User: A methionine on one of the target's helices lies among hydrophobic side chains of my 66-residue minibinder, and I'd like to understand the site around it. The target is a cyclic nucleotide-binding protein from a Hyphomicrobiales bacterium.

Target sequence: MSLDEDIKFFSRVELFQEFSLEQLRLLAFGAERKLYRDGEIVFHQGDLSNGGYVLLSGKIDLILKDDKKIIESLGENALIGELALISSNRRSATAIAKGQVHLIFISRDLFRRMLSEYPELATLLQARIQKNVQSMLIKMTDVQTKLNKIKNLSLE

Starting binder: SLDPFIELLEILSRFLEALETGDPETMKEAIKEVEELADRNPENSEWFREVAATLKEKFEKFLESQ

The two are predicted to dock like this:
Amino acid sequence: MSLDEDIKFFSRVELFQEFSLEQLRLLAFGAERKLYRDGEIVFHQGDLSNGGYVLLSGKIDLILKDDKKIIESLGENALIGELALISSNRRSATAIAKGQVHLIFISRDLFRRMLSEYPELATLLQARIQKNVQSMLIKMTDVQTKLNKIKNLSLE
Amino acid sequence: SLDPFIELLEILSRFLEALETGDPETMKEAIKEVEELADRNPENSEWFREVAATLKEKFEKFLESQ
Repeated sequence: MSLDEDIKFFSRVELFQEFSLEQLRLLAFGAERKLYRDGEIVFHQGDLSNGGYVLLSGKIDLILKDDKKIIESLGENALIGELALISSNRRSATAIAKGQVHLIFISRDLFRRMLSEYPELATLLQARIQKNVQSMLIKMTDVQTKLNKIKNLSLE
Repeated sequence: SLDPFIELLEILSRFLEALETGDPETMKEAIKEVEELADRNPENSEWFREVAATLKEKFEKFLESQ
């Protein structure tokens, strides 16, 4: 497919907006285009991640498998699994295609190779990782609050 | 190098899962791992120790809720 079109599209993804043309070219060259039909599952909740996805076109719903609650709906330019690009983790939700969906898969190996090739990205990504750490710490407080509410309700 | 920050993300993911499932041993291990990470990374050790202290506070709150 057109490498130049993928490079241009990547430049619209928030994480990649400060990447150089050479860096975007490496991602576009190594990434894999994937097509999904309506209702197809991209990954299941609990799957071990090996990379992230950029949503070229269509919509992805993120759902919790236990109650099938849609926790987020994602459209064009979304990056699904940003942390999966740099660290191994389990998918927190099931991703389902809504209508025809085109994705670009960026493997963690590809992304880490880019970081090795372009160490100047370290400062940019360090700041973004520190921001994600703060978000995780806040989430831990939310989890504790919810668990305490459930405990208090059961004691009534 | 980004390696210590990536390691921290993985440790925090394990702490969060342990918090959700009520696993105090994994929480204690995660805190220890962040403290060791701080020891190995003097350039950023103050920030890593702040994260470890935050996890200790959350662990103590977890214990109080038992």

Expert: That is target Met140, which meets the binder's first and third helices. Every structure and binding effect here comes from computation rather than experiment. Residues I number up to 66 are the binder's, and higher numbers are the target's. Each mutant is built on and compared with the working design, the best so far.

User: I'm curious whether Leu2 to Val, Phe15 to Trp, Leu16 to Glu and Gln66 to Arg leave the target bound more firmly.

Expert: No, about as firmly, by prediction. In the first helix, Val2 keeps target Ala122 and Leu125 but loses Gln126. Trp15 and Glu16 still meet Met140, although Glu16 gives up Lys139, and terminal Arg66 finds no lasting partner. The starting binder remains the working design.

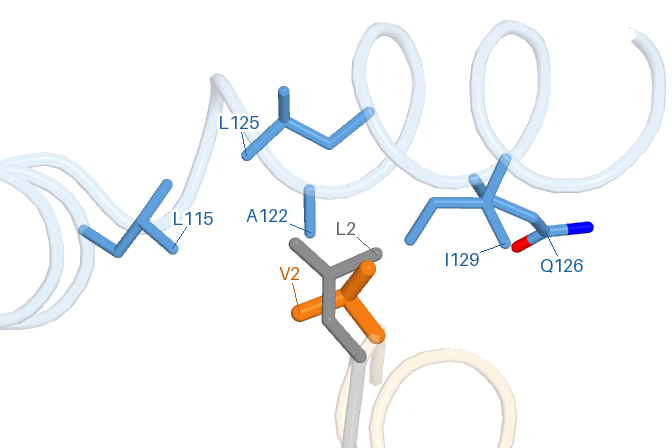
Leu2 to Val, with the old side chain gray, the new one orange, and target residues including Ala122, Leu125 and Gln126 blue. In every panel, a dashed line is a polar contact in that particular model; a bond that most other predictions lack is treated as absent in the text.

User: Explain what Phe5 to Ile, Leu9 to Ala, Leu19 to Lys and Val51 to Trp do to binding.

Expert: They greatly impair predicted binding. Phe5 normally lies against target Gln126, Ile129 and Gln130, Leu9 against Leu83, Ile86 and Ile129, and Leu19 against Met140 and Val143. The mutant cannot be placed reliably, so weakened packing along the first helix is only an inference.

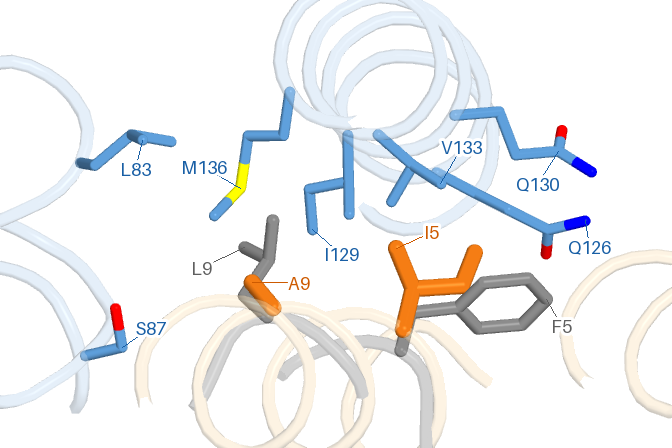
Leu9 to Ala and Phe5 to Ile, overlaid on the earlier pose near target Leu83, Ile129 and Gln130.

User: Do Phe5 to Arg, Leu8 to Arg, Phe15 to Tyr and Leu19 to Phe disrupt association with the target?

Expert: Yes, modelled association is severely disrupted, and no dependable arrangement emerges. Phe5 and Leu8 ordinarily cover target Ile129 and Val133, nonpolar side chains that probably make poor partners for charged arginines.

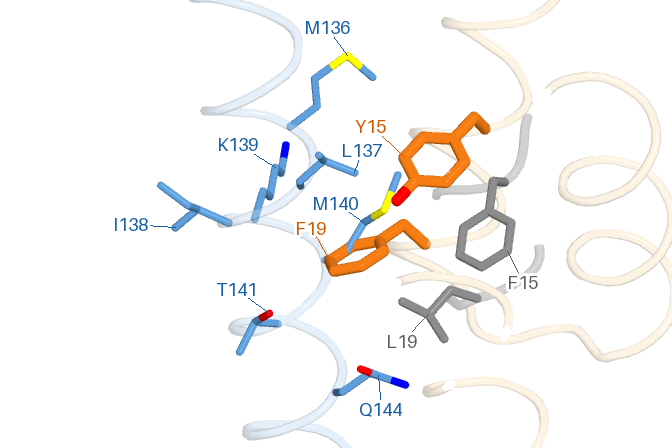
Leu19 to Phe and Phe15 to Tyr, overlaid on the earlier pose near target Met140 and Gln144.

User: Describe the binding consequence of Phe5 to Leu, Leu16 to Arg, Glu20 to Ile and Trp47 to Thr.

Expert: Decline, predicted to be large. Leu5 retains only target Gln130, while Thr47 in the third helix loses tryptophan's hold on Gln130 and Val133. The binder shifts, Arg16 leaves Lys139, and Ile20 trades Val143 for a backbone hydrogen bond to Lys69. Removing both aromatic side chains may unseat it.

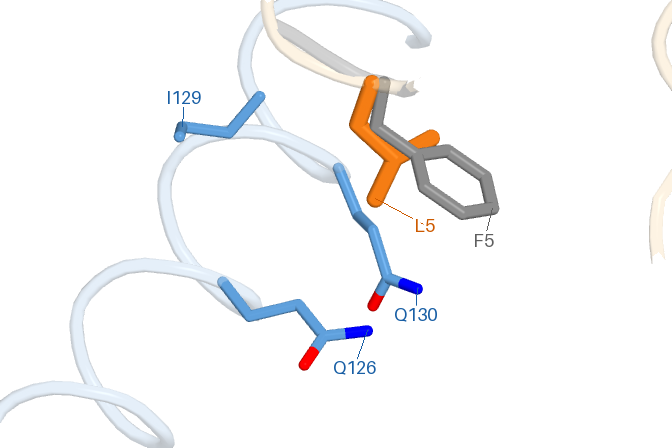
Phe5 to Leu near target Gln126, Ile129 and Gln130, with the old binder overlaid on the new pose.

User: Is the target held more firmly with Phe5 to Gly, Leu19 to Glu and Leu55 to Pro?

Expert: No, less firmly in the model. Gly5 only grazes target Ile129, and Glu19 lets go of Met140, Val143 and Gln144. Pro55 still meets Met140, though proline and glycine both tend to destabilize helices. A new salt bridge from binder Glu10 to target Arg112 apparently cannot compensate.

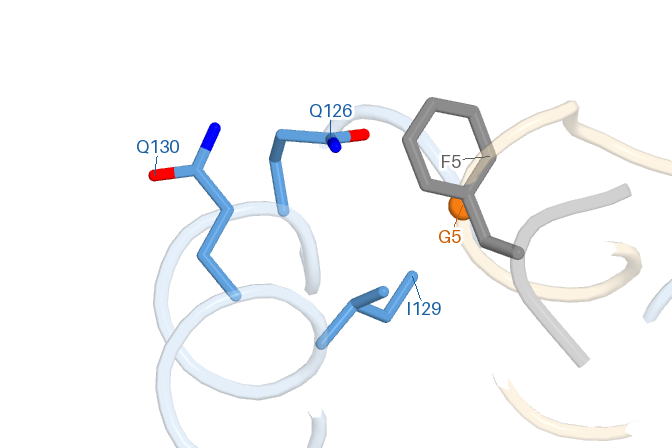
Phe5 to Gly beside target Gln126, Ile129 and Gln130.

User: Explain how Ile6 to Val, Glu7 to Gln, Leu9 to Asp and Thr54 to Glu affect binding.

Expert: They enhance predicted binding, and this mutant becomes the working design. Val6 adds target Leu83 to Ile86 and Ser87, while Asp9 keeps only Leu83. Glu54 stays on Leu137, and Gln7 has no stable partner. Binder Asp3 and Glu10 gain hydrogen bonds to target loop residues Ser87 and Asn89, respectively. Smaller side chains may let the helix settle against that loop, but no single mutation can take the credit.

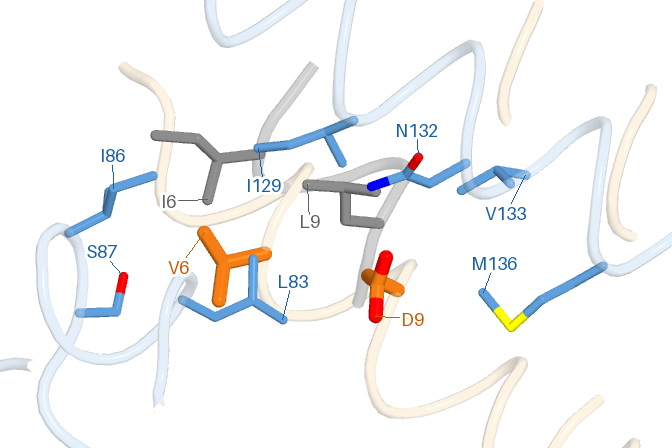
Leu9 to Asp and Ile6 to Val beside target Leu83, Ile86, Ser87 and Ile129.

User: Do Val6 to Ile, Glu10 to Gln and Lys61 to Tyr disrupt association?

Expert: Yes, severe disruption is predicted. Ile6 loses target Leu83, Gln10 lacks the hydrogen bond to Asn89, and binder Asp3 releases Ser87. Tyr61 gains a hydrogen bond to Asn148 at the far end, which suggests that gains there do not offset losses at the loop.

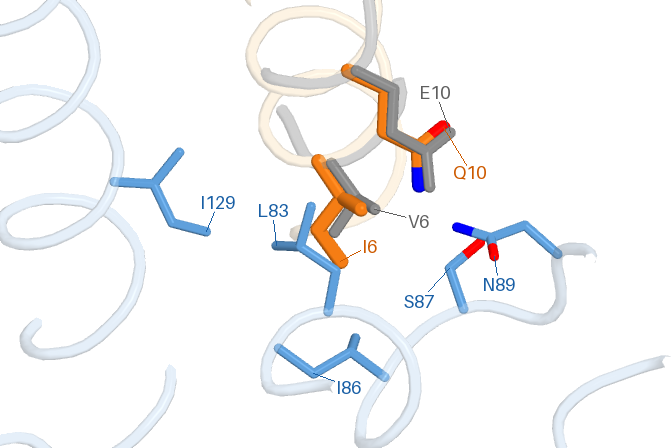
Val6 to Ile and Glu10 to Gln beside target Leu83, Ser87 and Asn89.

User: Give me a verdict on the effect of Phe5 to Arg, Leu8 to Ile, Glu10 to Val and Glu54 to Tyr.

Expert: Decline, and a steep one as computed. Without a trustworthy structure, I can only infer why: arginine puts a charge where Phe5 covers target Ile129, and valine cannot reproduce Glu10's hydrogen bond to Asn89.

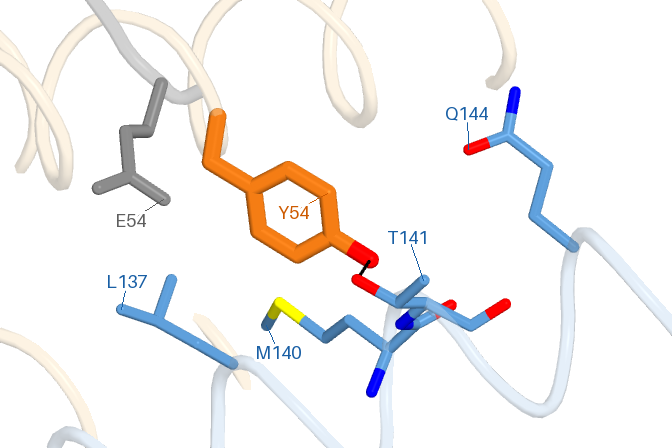
Glu54 to Tyr beside target Leu137, Met140 and Thr141.

User: I'd like to know whether Asp9 to Leu, Leu12 to Ala, Trp47 to Tyr and Glu50 to Asp give a firmer hold.

Expert: No, a much weaker one is expected. Leu9 reaches beyond target Leu83 to Ile129, Asn132, Val133 and Met136, yet the hydrogen bonds to Ser87 and Asn89 disappear. Ala12 only brushes Met136 and Met140, Tyr47 loses Val133, and position 50 stays unengaged. Extra packing at position 9 may come at the loop's expense.

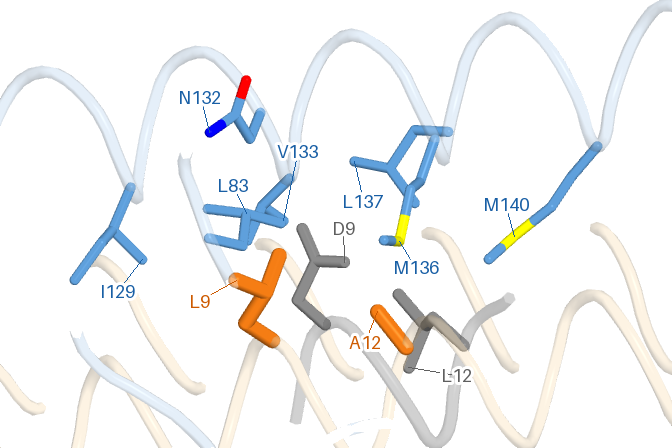
Asp9 to Leu and Leu12 to Ala beside target Leu83, Val133, Met136 and Met140.

User: Explain what Leu2 to Ile, Asp9 to Val, Glu10 to Asn and Ser65 to Gln do to binding.

Expert: They impair it in the prediction. Ile2 swaps target Ala122 for Ile129, Val9 keeps Leu83, and Gln65 adds Asn148. The shorter Asn10 misses Asn89, and binder Asp3 exchanges its Ser87 hydrogen bond for a salt bridge with Arg112. A looser grip on the loop is a plausible cause.

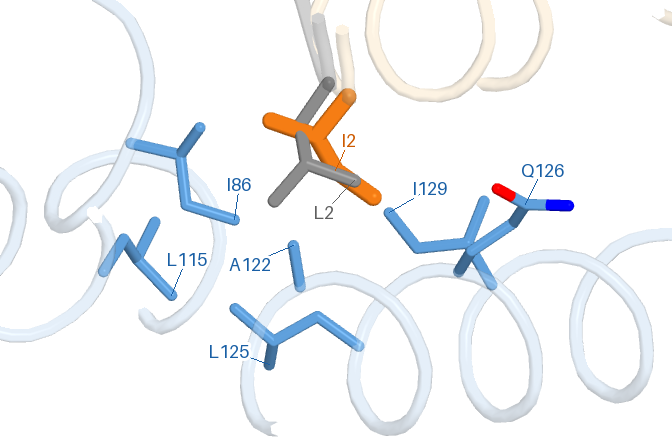
Leu2 to Ile beside target Ile86, Ala122, Leu125 and Ile129.

User: Is association disrupted by Asp3 to Leu, Phe15 to His, Glu54 to Arg and Phe62 to Tyr?

Expert: Yes, according to the model. Leucine's side chain cannot make Asp3's hydrogen bond to target Ser87, which may explain it. His15 and Arg54 preserve the contacts with Met140 and Leu137, though with different chemistry, and position 62 still just skims Gln144.

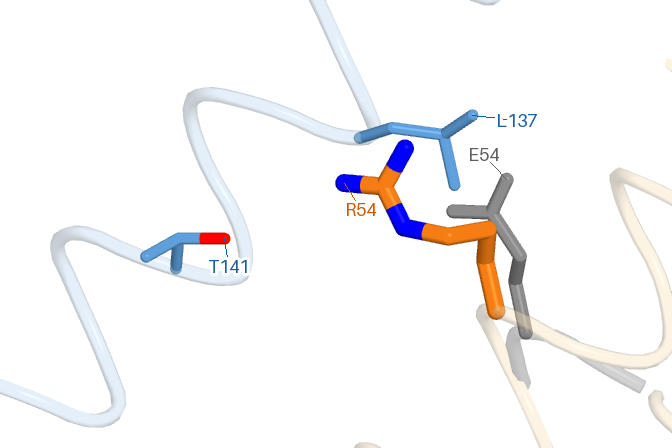
Glu54 to Arg beside target Leu137 and Thr141.

User: Sum up Glu10 to Leu, Leu12 to Ala and Trp47 to Tyr.

Expert: Improvement, as predicted, and all three mutations enter the working design. Leu10 replaces the hydrogen bond to target Asn89 with packing against Leu83 and Asn89. Ala12 keeps only Met136, and Tyr47 only Gln130. Those two also occur in the much weaker mutant that restores Leu9, so their effect may depend on the surrounding residues. Leu10 covering nonpolar Leu83 is a likely contributor, though it is not tested alone.

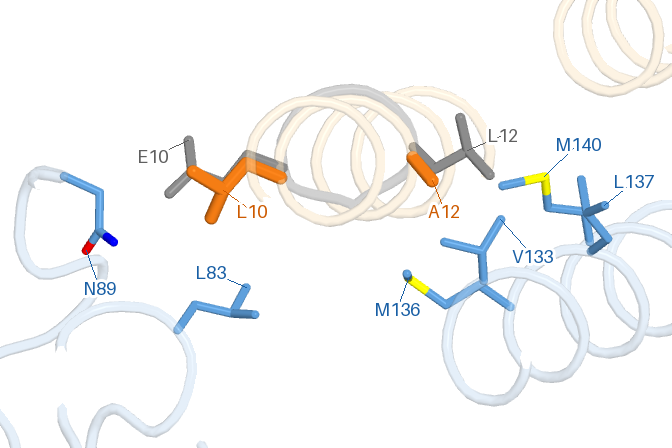
Leu12 to Ala and Glu10 to Leu beside target Leu83, Asn89 and Met136.

User: Would Asp3 to Thr, Phe5 to His, Leu10 to Asn and Ala12 to Met bind the target more firmly?

Expert: No, less firmly, by computation. Thr3 loses both the hydrogen bond to target Ser87 and the working design's salt bridge to Arg112. His5 drops Gln130, and Asn10 hardly reaches Leu83 or Asn89. Met12 spreads across Val133, Met136 and Leu137, seemingly without making up the difference.

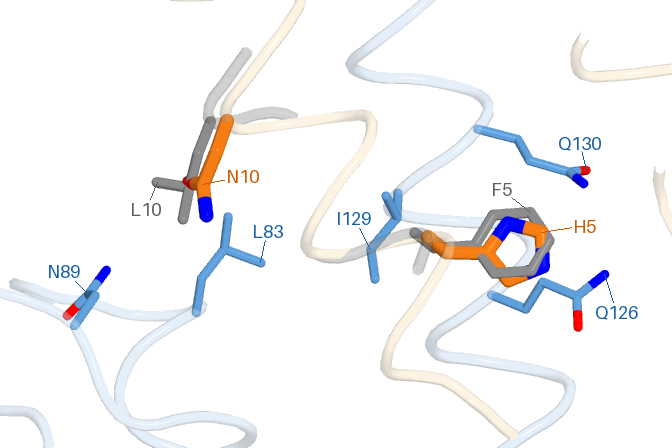
Phe5 to His and Leu10 to Asn beside target Leu83, Asn89, Ile129 and Gln130.

User: Explain the effect on binding of Val6 to Leu, Lys58 to His and Glu64 to Ile.

Expert: They sharply impair modelled binding. Leu6 moves off target Leu83 and Ser87 toward Ile129, while binder Asp3 loses Ser87 and Asp9 loses Leu83, hinting that leucine is too bulky here. In the third helix, His58 lacks lysine's hydrogen bond to Thr141 and its contact with Leu137. Ile64 preserves a backbone hydrogen bond to Lys151.

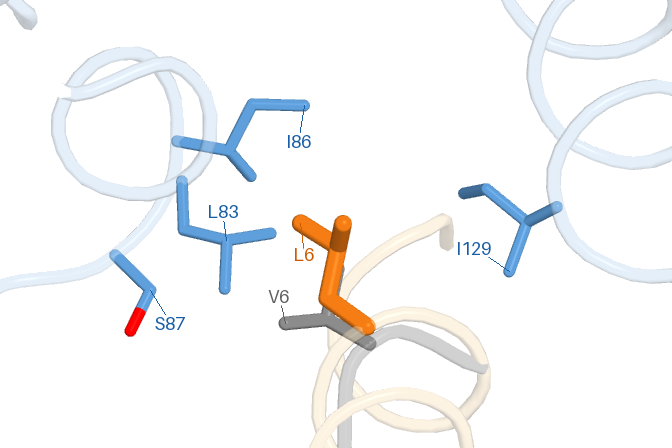
Val6 to Leu beside target Leu83, Ile86, Ser87 and Ile129.

User: Do Leu2 to Ile, Val6 to Leu, Leu8 to Trp and Asp9 to Val disrupt association?

Expert: Yes, drastically in the prediction, which leaves the binder's placement uncertain. Larger side chains might crowd the places where Val6 meets target Leu83 and Ile86 and where Leu8 meets Val133, but no contacts confirm that.

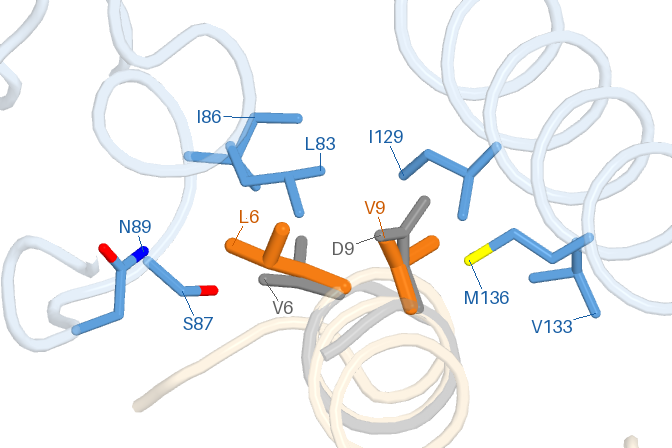
Asp9 to Val and Val6 to Leu, overlaid on the earlier pose near target Leu83, Ile86 and Ser87.

User: What follows from Leu10 to Val, Leu19 to Gln, Val51 to Leu and Glu54 to Arg?

Expert: Decline, expected to be large. The modelled complex is too uncertain to read. Shortening Leu10 could uncover target Leu83, and polar glutamine probably suits Met140 and Val143 less well than Leu19 does.

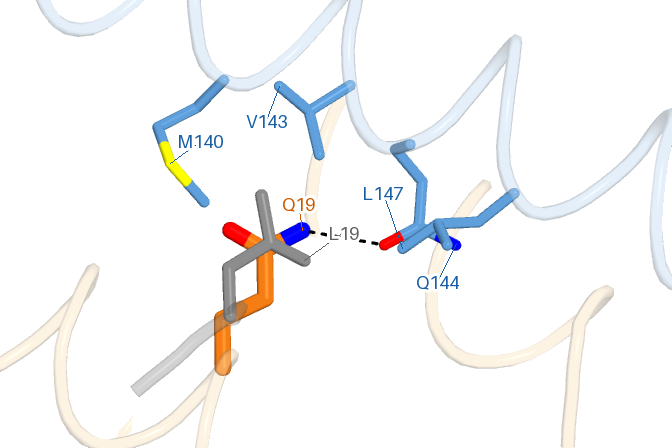
Leu19 to Gln beside target Met140, Val143, Gln144 and Leu147.

User: I'm curious whether Leu2 to Ile, Phe5 to Trp, Asp9 to Phe and Glu64 to Leu tighten the hold.

Expert: No, the predicted hold is looser. Trp5 keeps phenylalanine's partners, and Phe9 adds target Asn132, Val133 and Met136. However, Ile2 trades Ala122 for Ile129, Leu64 leaves Lys151, and binder Asp3 loses Ser87. Again, bulk at position 9 accompanies weaker contact with the loop.

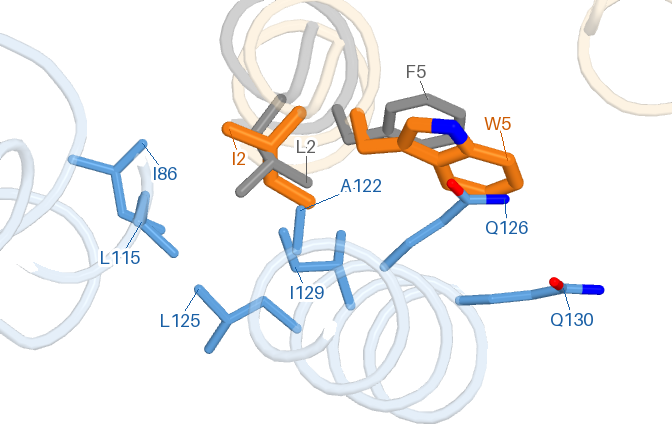
Leu2 to Ile and Phe5 to Trp beside target Ala122, Gln126, Ile129 and Gln130.

User: Explain what Asp9 to Thr, Phe15 to Trp and Lys58 to Gln do to binding.

Expert: They heavily impair computed binding, with no credible docking to inspect. Trp15 appears earlier in a neutral mutant, so suspicion falls more on replacing Asp9, beside target Leu83, or Lys58, which lies across Leu137 and Met140 and bonds to Thr141.

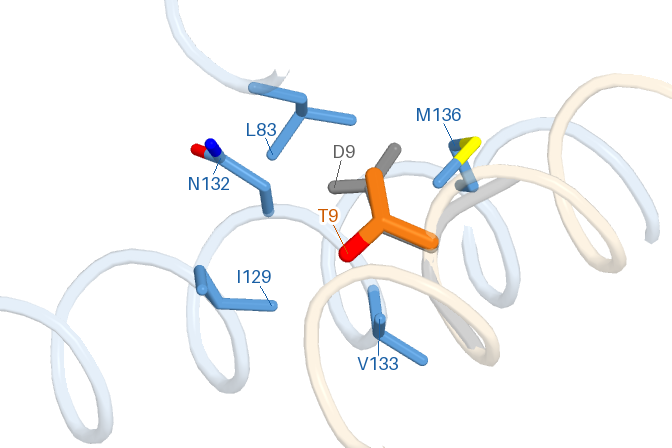
Asp9 to Thr, overlaid on the earlier pose near target Leu83, Asn132 and Met136.

User: Does association suffer with Phe5 to Leu, Phe15 to Leu, Leu16 to Thr and Tyr47 to Gln?

Expert: Yes, it is predicted to suffer greatly. Leu5 and Leu15 keep the same partners with smaller surfaces, but Thr16 loses target Lys139 and scarcely meets Met140, and Gln47 only grazes Gln130. Binder Glu20, Val51 and Glu54 also disengage, suggesting thinner packing along both helices.

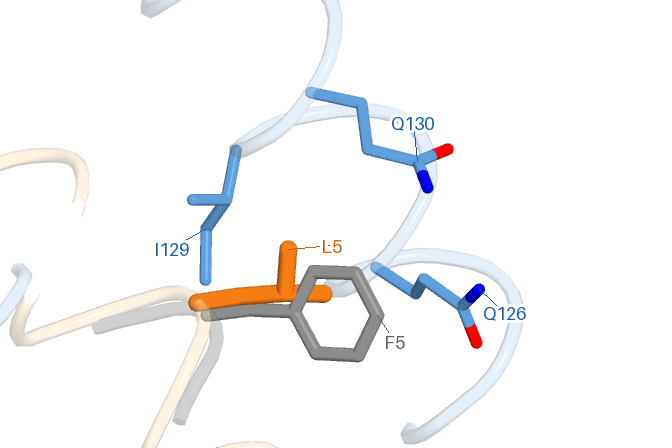
Phe5 to Leu beside target Gln126, Ile129 and Gln130.

User: Which design comes out best overall?

Expert: The one carrying Ile6 to Val, Glu7 to Gln, Leu9 to Asp, Glu10 to Leu, Leu12 to Ala, Trp47 to Tyr and Thr54 to Glu. Its predicted binding is far better than the starting binder's, and its interface is modelled with confidence.

Final binder: SLDPFVQLDLIASRFLEALETGDPETMKEAIKEVEELADRNPENSEYFREVAAELKEKFEKFLESQ

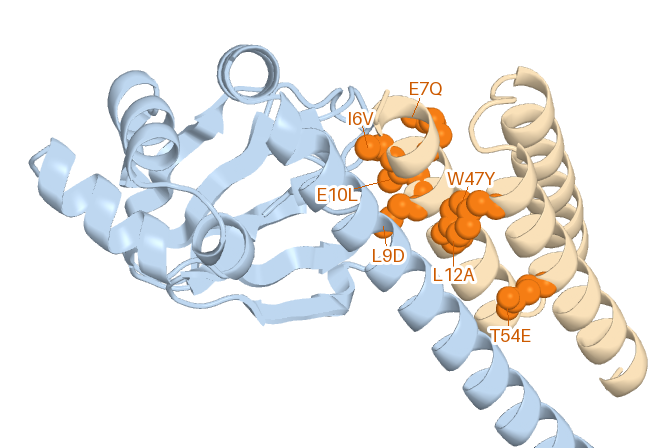
The final complex, with the target pale blue, the binder pale orange, and side chains that differ from the start as orange spheres.

User: What does this target want from a binder?

Expert: The mutations come in groups, so each preference is an inference. The predictions favor a hydrophobic stripe along the binder's first helix: Leu2 on target Ala122 and Leu125, Phe5 on Gln126, Ile129 and Gln130, Leu8 on Val133, and Phe15, Leu16 and Leu19 around Met140. Binder position 12 can be as small as alanine in the final setting.

Near the target's loop, they favor a close fit, with binder Asp3 bonding to Ser87 and Arg112, compact Val6 and Asp9 beside Leu83, and Leu10 covering Leu83 and Asn89. From the third helix, they favor an aromatic residue at 47 against target Gln130, and Lys58, whose long chain crosses Leu137 and Met140 and bonds to Thr141.

The changes to avoid are those that recur in mutants with weaker predicted binding: replacing Phe5, Leu19 or Lys58, enlarging Val6, exchanging Asp9 for a hydrophobic or branched residue, and giving up the hydrogen bond from binder Asp3 to target Ser87 for more packing elsewhere.